Reading a nanobody interface, mutant by mutant

The target is a DUF2513 domain-containing protein from Pseudomonas, possibly one domain of a longer chain.

Target sequence: MVRDKNFAKSILQFVEMHDQSRGVNTDMAKLALINYPAMGDSFNYHLDLLVGGGYLRREFTADHAQSFLLLTWTGHDLLETL

Starting nanobody: QVQLVESGGGLVQAGGSLRLSCAASGFTFSMFAMHWYRQAPGKEREWVAAIDAFGIFTHYADSVKGRFTISRDNAKNTVYLQMNSLKPEDTAVYYCNVKTASDYTPITEYWGQGTQVTVSA

In silico complex, binder last:
Amino acid sequence: MVRDKNFAKSILQFVEMHDQSRGVNTDMAKLALINYPAMGDSFNYHLDLLVGGGYLRREFTADHAQSFLLLTWTGHDLLETL
Amino acid sequence: QVQLVESGGGLVQAGGSLRLSCAASGFTFSMFAMHWYRQAPGKEREWVAAIDAFGIFTHYADSVKGRFTISRDNAKNTVYLQMNSLKPEDTAVYYCNVKTASDYTPITEYWGQGTQVTVSA
């Protein structure tokens, strides 16, 4: 898997644009940003990089059935440079 | 209710062009990626192209790269497939597809009824 800065930017932009009090539903982000068989792995790869880097925070529901994405302060800063 | 209605199919000679349209209704079109699939007689349905909700990122099956272009018009709730340099192996029923969700609902996949594309040698 190779990091794509433009795709990472699209994830950050989607989260910023659609942010609600709980954040953005991860499944909604997947469905917006092209979820065909090969892109499913790419989405998860980039999401893991952005969460692991502290640019997004991922919050799971109590039953772990869904999660929501929140843009962090450093995530906002990164988006402005991309 | 979600509806996807394809149009623009027809009979064309090899080397020709067609433009397919898919009119969408019953969901927030601008929130979801859109896909084209095709199914030739006796074969499994195969993915052809995808476009993200923003209309920025597009992806194509290797068999159509450089010949097909997917686009969308979010103001018209319509996704397009411009098909150039058509070959007999492109003969298929072409389907528009979307997977939708909202908070606390399951992902639901929708298909149009399809439009026939026939490419004669």

The site is largely helical, including target F7, S10, F14, M17, H18, M28 and L31 to L33, with loop residues such as N35 and Y36 alongside. Numbering runs sequentially along each chain, without an antibody scheme. All structures and binding outcomes here are computed, not measured. Each mutant is made from and compared with the working design, the best nanobody so far.

How would binding shift with M to Y at position 31 (CDR1) and F to D at 57 (CDR2)? It is predicted to strengthen greatly. Binder Y31 keeps methionine's contact with target H18, and its broad ring also reaches M28. Binder D57 trades target N6 and F7 for I34, while the binder's hold on target Y36 lapses. Neither mutation can take sole credit, and both enter the working design.

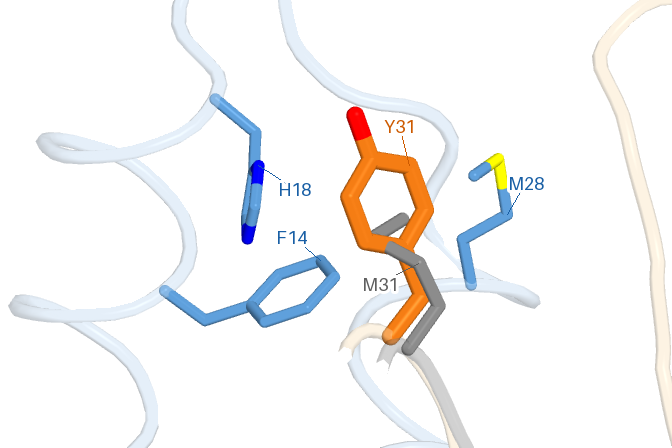
M to Y at 31 near target F14, H18 and M28, with old side chains gray, new ones orange and target residues blue. Here and below, any dashes link polar atoms that lie close in one sampled model; a bond that most other predictions lack is treated as absent in the text.

Is the mutant with D to E at 57 and S to D at 102 (CDR3) a downgrade? No, the prediction is essentially a lateral move, and neither is kept. Binder E57 only grazes target I34, which aspartate rested against, and N6. Position 102 skims target N25, M28 and Q66 either way, so its new charge may matter little.

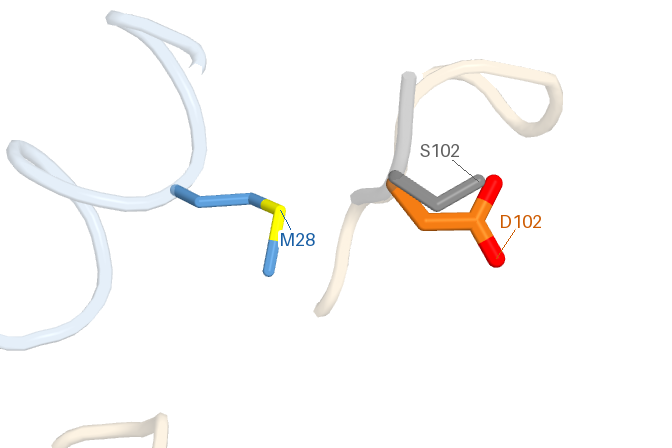
S to D at 102 beside target M28.

Up, down or flat: binding after F to Y at 54 (CDR2) and D to N at 103 (CDR3)? Far down, in the model. Binder F54 lies against target Q13, F14 and M17, but tyrosine retains only F14, perhaps because its hydroxyl suits this greasy patch poorly. Neutral binder N103 loses a salt bridge to target R22 and a backbone hydrogen bond to Q66, gaining a bond to N25.

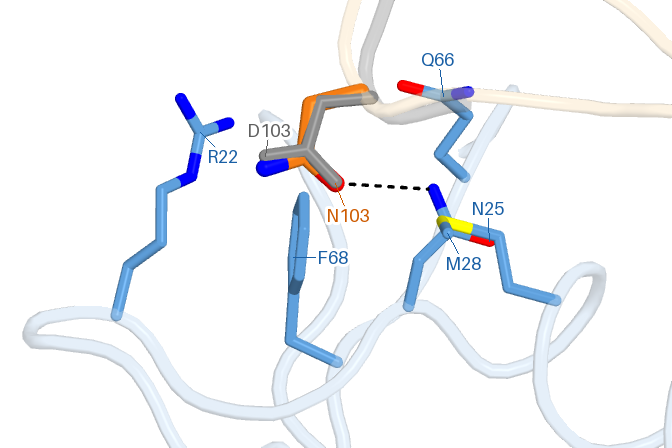
D to N at 103 with target R22, N25, M28, Q66 and F68.

If we make F to M at 54, D to M at 57 and Y to G at 104 (CDR3), do we lose affinity? No, we are predicted to gain it. Binder M54 adds target S10 to phenylalanine's contacts. Binder M57 leaves target I34 for N6, F7 and M39, with a backbone hydrogen bond to N35. Flexible, nonpolar methionine plausibly molds to both patches. Position 104 loses only a faint touch on target R22. The pose also shifts, bringing binder S30 into a backbone bond with target H18 and framework W47 onto target Y36. All three mutations carry forward.

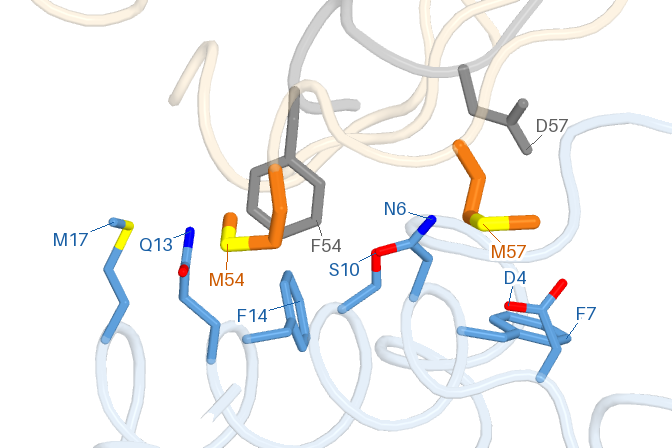
F to M at 54 and D to M at 57 among target N6, F7, S10, F14 and M17.

Would I to V at 51, D to T at 52 and I to L at 56, all in CDR2, mature affinity? No, predicted binding erodes severely, with no reliable placement of the nanobody. In the working design, binder I51 hardly meets the target, but D52 hydrogen-bonds to target S10 and touches L33, and I56 covers target N6, K9 and S10. Disturbing those two may be the cost.

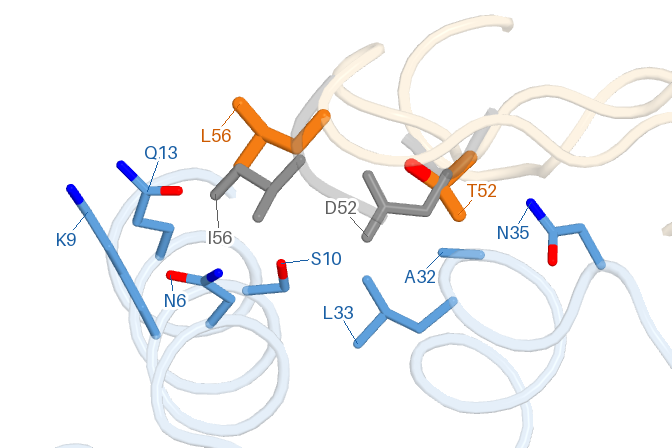
D to T at 52 and I to L at 56 near target N6, K9, S10 and L33.

Should I to T at 51 with A to V at 101 (CDR3) be avoided? Yes, computed binding drops sharply. Position 51 still just brushes target N35, and binder V101 sits more closely on target M28 and L31 than alanine does. The contacts do not explain the loss.

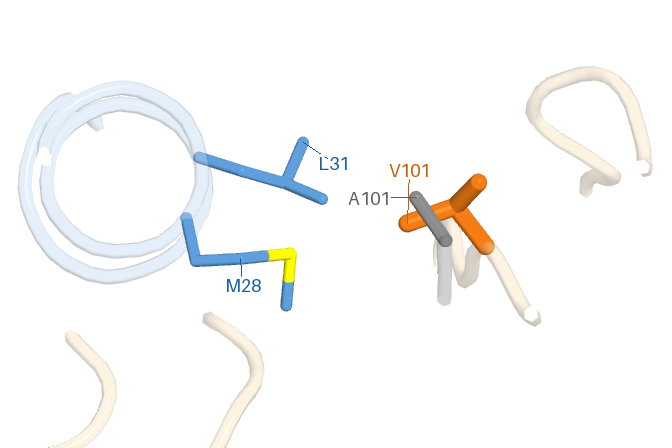
A to V at 101 beside target M28 and L31.

What happens to binding with A to L at 53 and H to R at 59 (both CDR2), plus D to T at 103? It is expected to weaken greatly, and no dependable pose emerges. Binder A53 normally nestles against target F14 and A32, bonding backbone to backbone with A32. Binder H59 hydrogen-bonds to target N35 and touches Y36 and M39, while D103 is by now peripheral. Longer side chains at 53 and 59 may crowd the fit.

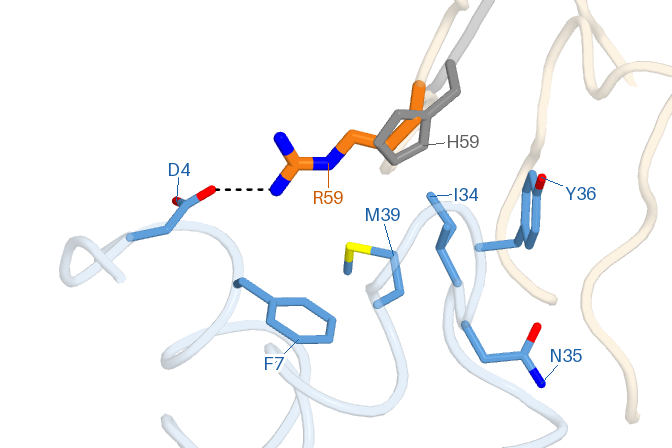
H to R at 59 near target F7, N35, Y36 and M39.

Is A to Y at 33 and H to Q at 35 (both CDR1), with I to L at 107 (CDR3), a step down? Yes, a large predicted one. Binder Y33 spreads over target A32 to N35, where alanine makes scant contact. Binder Q35 hydrogen-bonds to target N35, which histidine leans on, and binder L107 closes on target L31. However, binder F32 loses target L31, and M57 loses target M39 and its N35 bond, so the added bulk may displace better contacts.

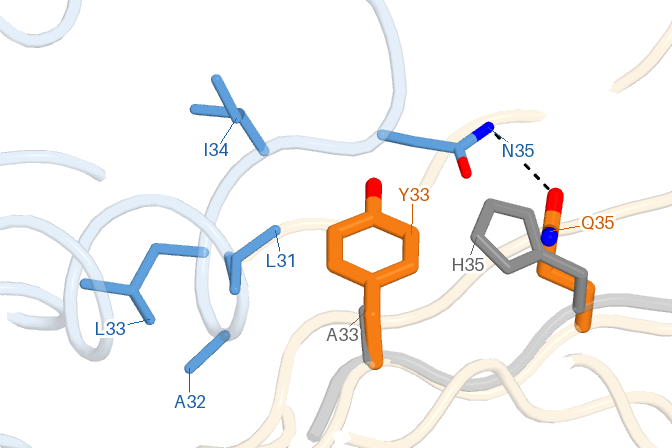
A to Y at 33 and H to Q at 35 along target L31 to N35.

Up, down or flat: Y to F at 31 with F to A at 32 (CDR1)? Flat, as modelled, so the working design stands. Lacking a hydroxyl, binder F31 loses a hydrogen bond to target Q20, but keeps H18 and adds F14. Binder A32 gives up target M28 and L31, while binder I107 settles onto L31, possibly compensating.

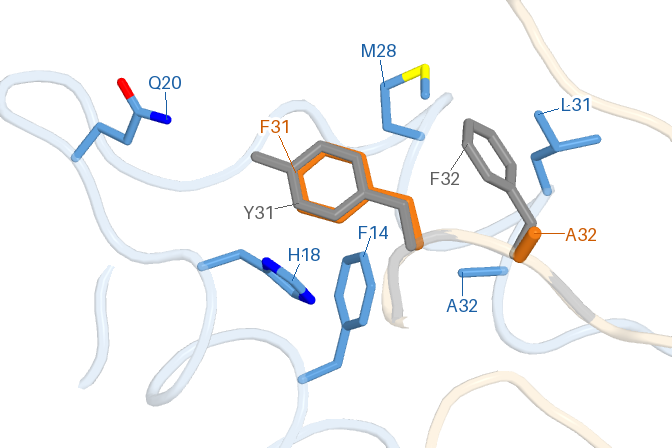
Y to F at 31 and F to A at 32 near target F14, H18, Q20, M28 and L31.

Do we lose affinity with Y to F at 31, D to S at 52 and I to Y at 56? Yes, predicted affinity falls steeply, leaving no trustworthy pose. Binder F31 is tolerated in the previous mutant, so suspicion falls on the other two. Serine may be too short to reach target S10, and tyrosine too large beside target N6 and K9.

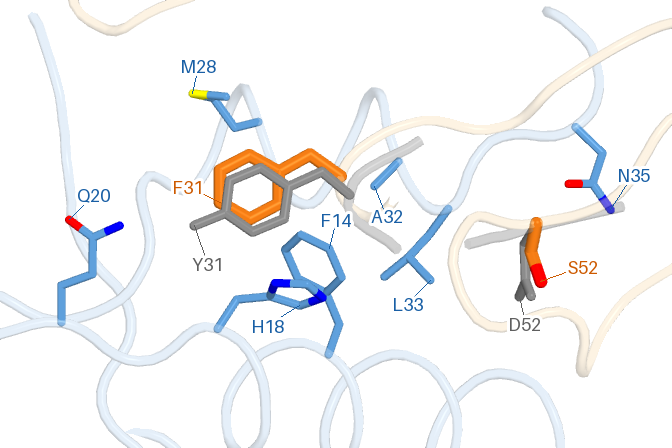
Y to F at 31 and D to S at 52 near target H18, Q20 and L33.

Are A to G at 33 and M to L at 54 affinity-maturing? No, they are predicted to erode it badly. Position 33 remains marginal. Branched binder L54 keeps target Q13, F14 and M17 but misses S10, and binder M57 loses target M39. Methionine's reach may matter, though the mutations are not separated.

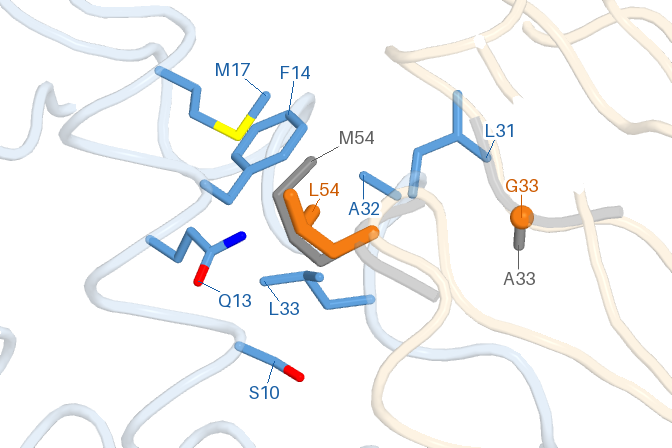
M to L at 54 and A to G at 33 with target S10, F14, M17 and A32.

Should we avoid S to G at 30 (CDR1), I to V at 56 and D to N at 103? Yes, modelled binding drops heavily. Binder G30 loses the backbone bond to target H18, perhaps through added flexibility. Shorter V56 merely skims the target helix that isoleucine covers, and position 103 stays peripheral. Binder M57 also slips from target N35 and M39.

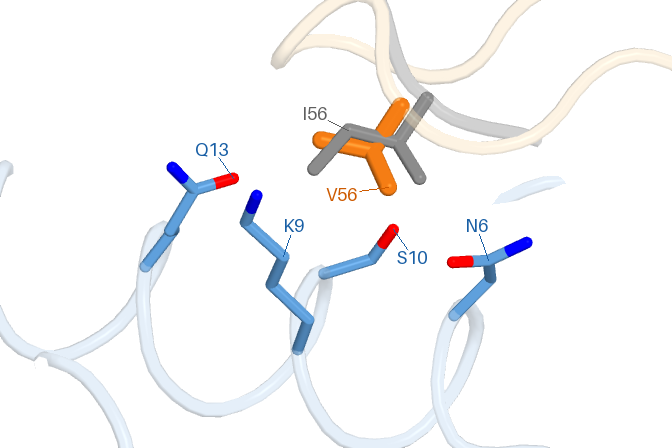
I to V at 56 with target N6, K9, S10 and Q13.

How would binding respond to A to F at both 50 and 53 in CDR2? It is predicted to weaken greatly. Binder F50 extends from target N35 to L33 and I34, and F53 adds target Q13, H18 and L33. Yet three binder contacts vanish: S30 with target H18, W47 with target Y36, and M54 with target S10. The rings may wedge their neighbors away.

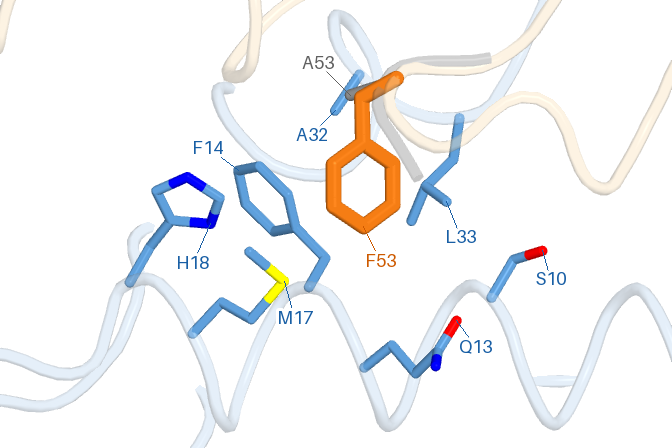
A to F at 53 among target Q13, F14, H18, A32 and L33.

Does S to D at 30 with T to R at 100 (CDR3) count as a downgrade? Yes, a plain one in the prediction. Position 30 keeps its backbone bond to target H18, and position 100 still only grazes target L31. Neither new charge finds a partner, but the contacts offer no clear cause.

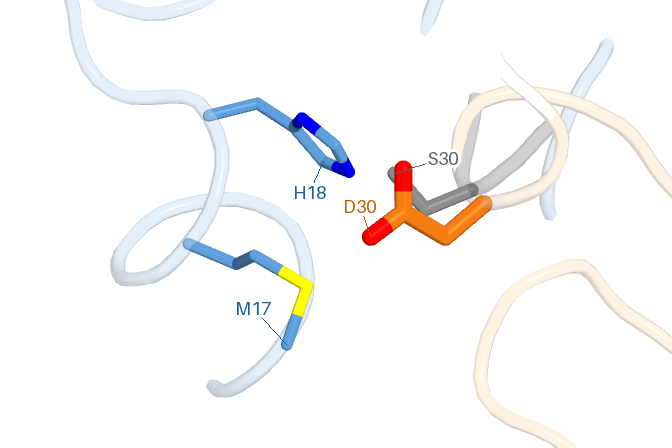
S to D at 30 beside target M17 and H18.

Up, down or flat: A to G at 33 with A to S at 101? Up, by prediction, and both join the working design. Binder G33 retains a faint touch on target A32 while dropping those on L31 and N35. Binder S101 skims target M28 and L31 as alanine does. The contacts leave the gain unexplained, though it points to leucine at 54 as the likelier problem in the earlier G33 mutant.

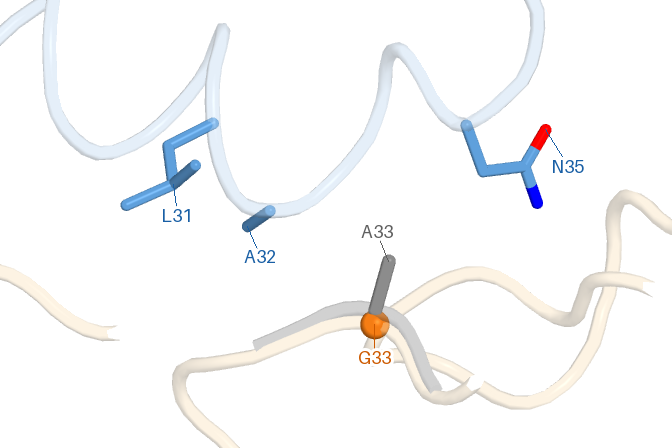
A to G at 33 with target L31, A32 and N35.

If we make D to T at 52 and A to V at 53, does affinity suffer? Yes, the predicted fall is large, with no convincing pose. Two branched side chains may disturb binder D52's bond to target S10 and A53's close fit against target F14 and A32.

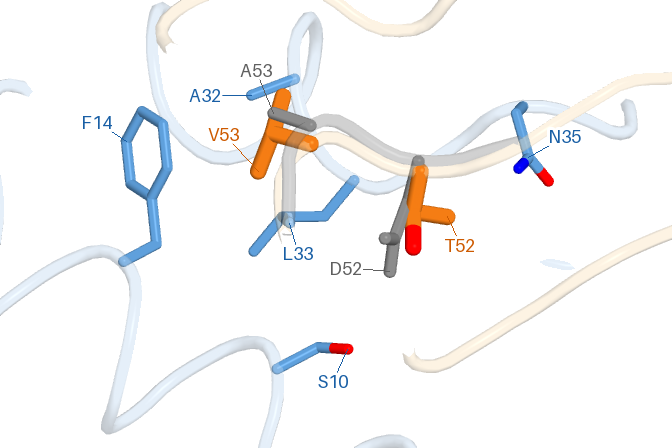
D to T at 52 and A to V at 53, overlaid on the earlier design's pose, near target S10, F14 and A32.

The best design carries Y31, G33, M54, M57, S101 and G104. It is predicted to bind far better than the start, with a confidently modelled interface.

Final nanobody: QVQLVESGGGLVQAGGSLRLSCAASGFTFSYFGMHWYRQAPGKEREWVAAIDAMGIMTHYADSVKGRFTISRDNAKNTVYLQMNSLKPEDTAVYYCNVKTSSDGTPITEYWGQGTQVTVSA

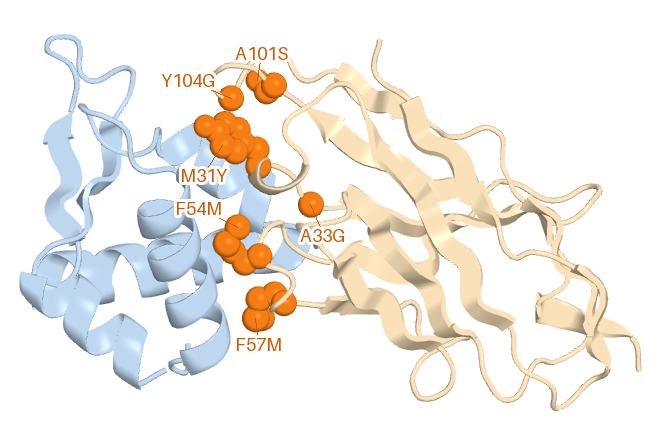
The final complex, target pale blue and binder pale orange, with changed side chains as orange spheres.

The predictions favor an interface carried by CDR2, although mutations always come in groups, so single-position preferences are inferences. They favor flexible methionines at binder 54, over target S10 to M17, and at 57, against target N6, F7 and M39. Around these belong aspartate at 52 for target S10, small alanines at 50 and 53, isoleucine at 56, and histidine at 59 for target N35. In CDR1 they favor serine at 30 and an aromatic ring at 31, both meeting target H18, with little bulk at 33. They disfavor replacing binder I51 or D52 and filling the small positions with large side chains, whose extra contacts can come at their neighbors' expense.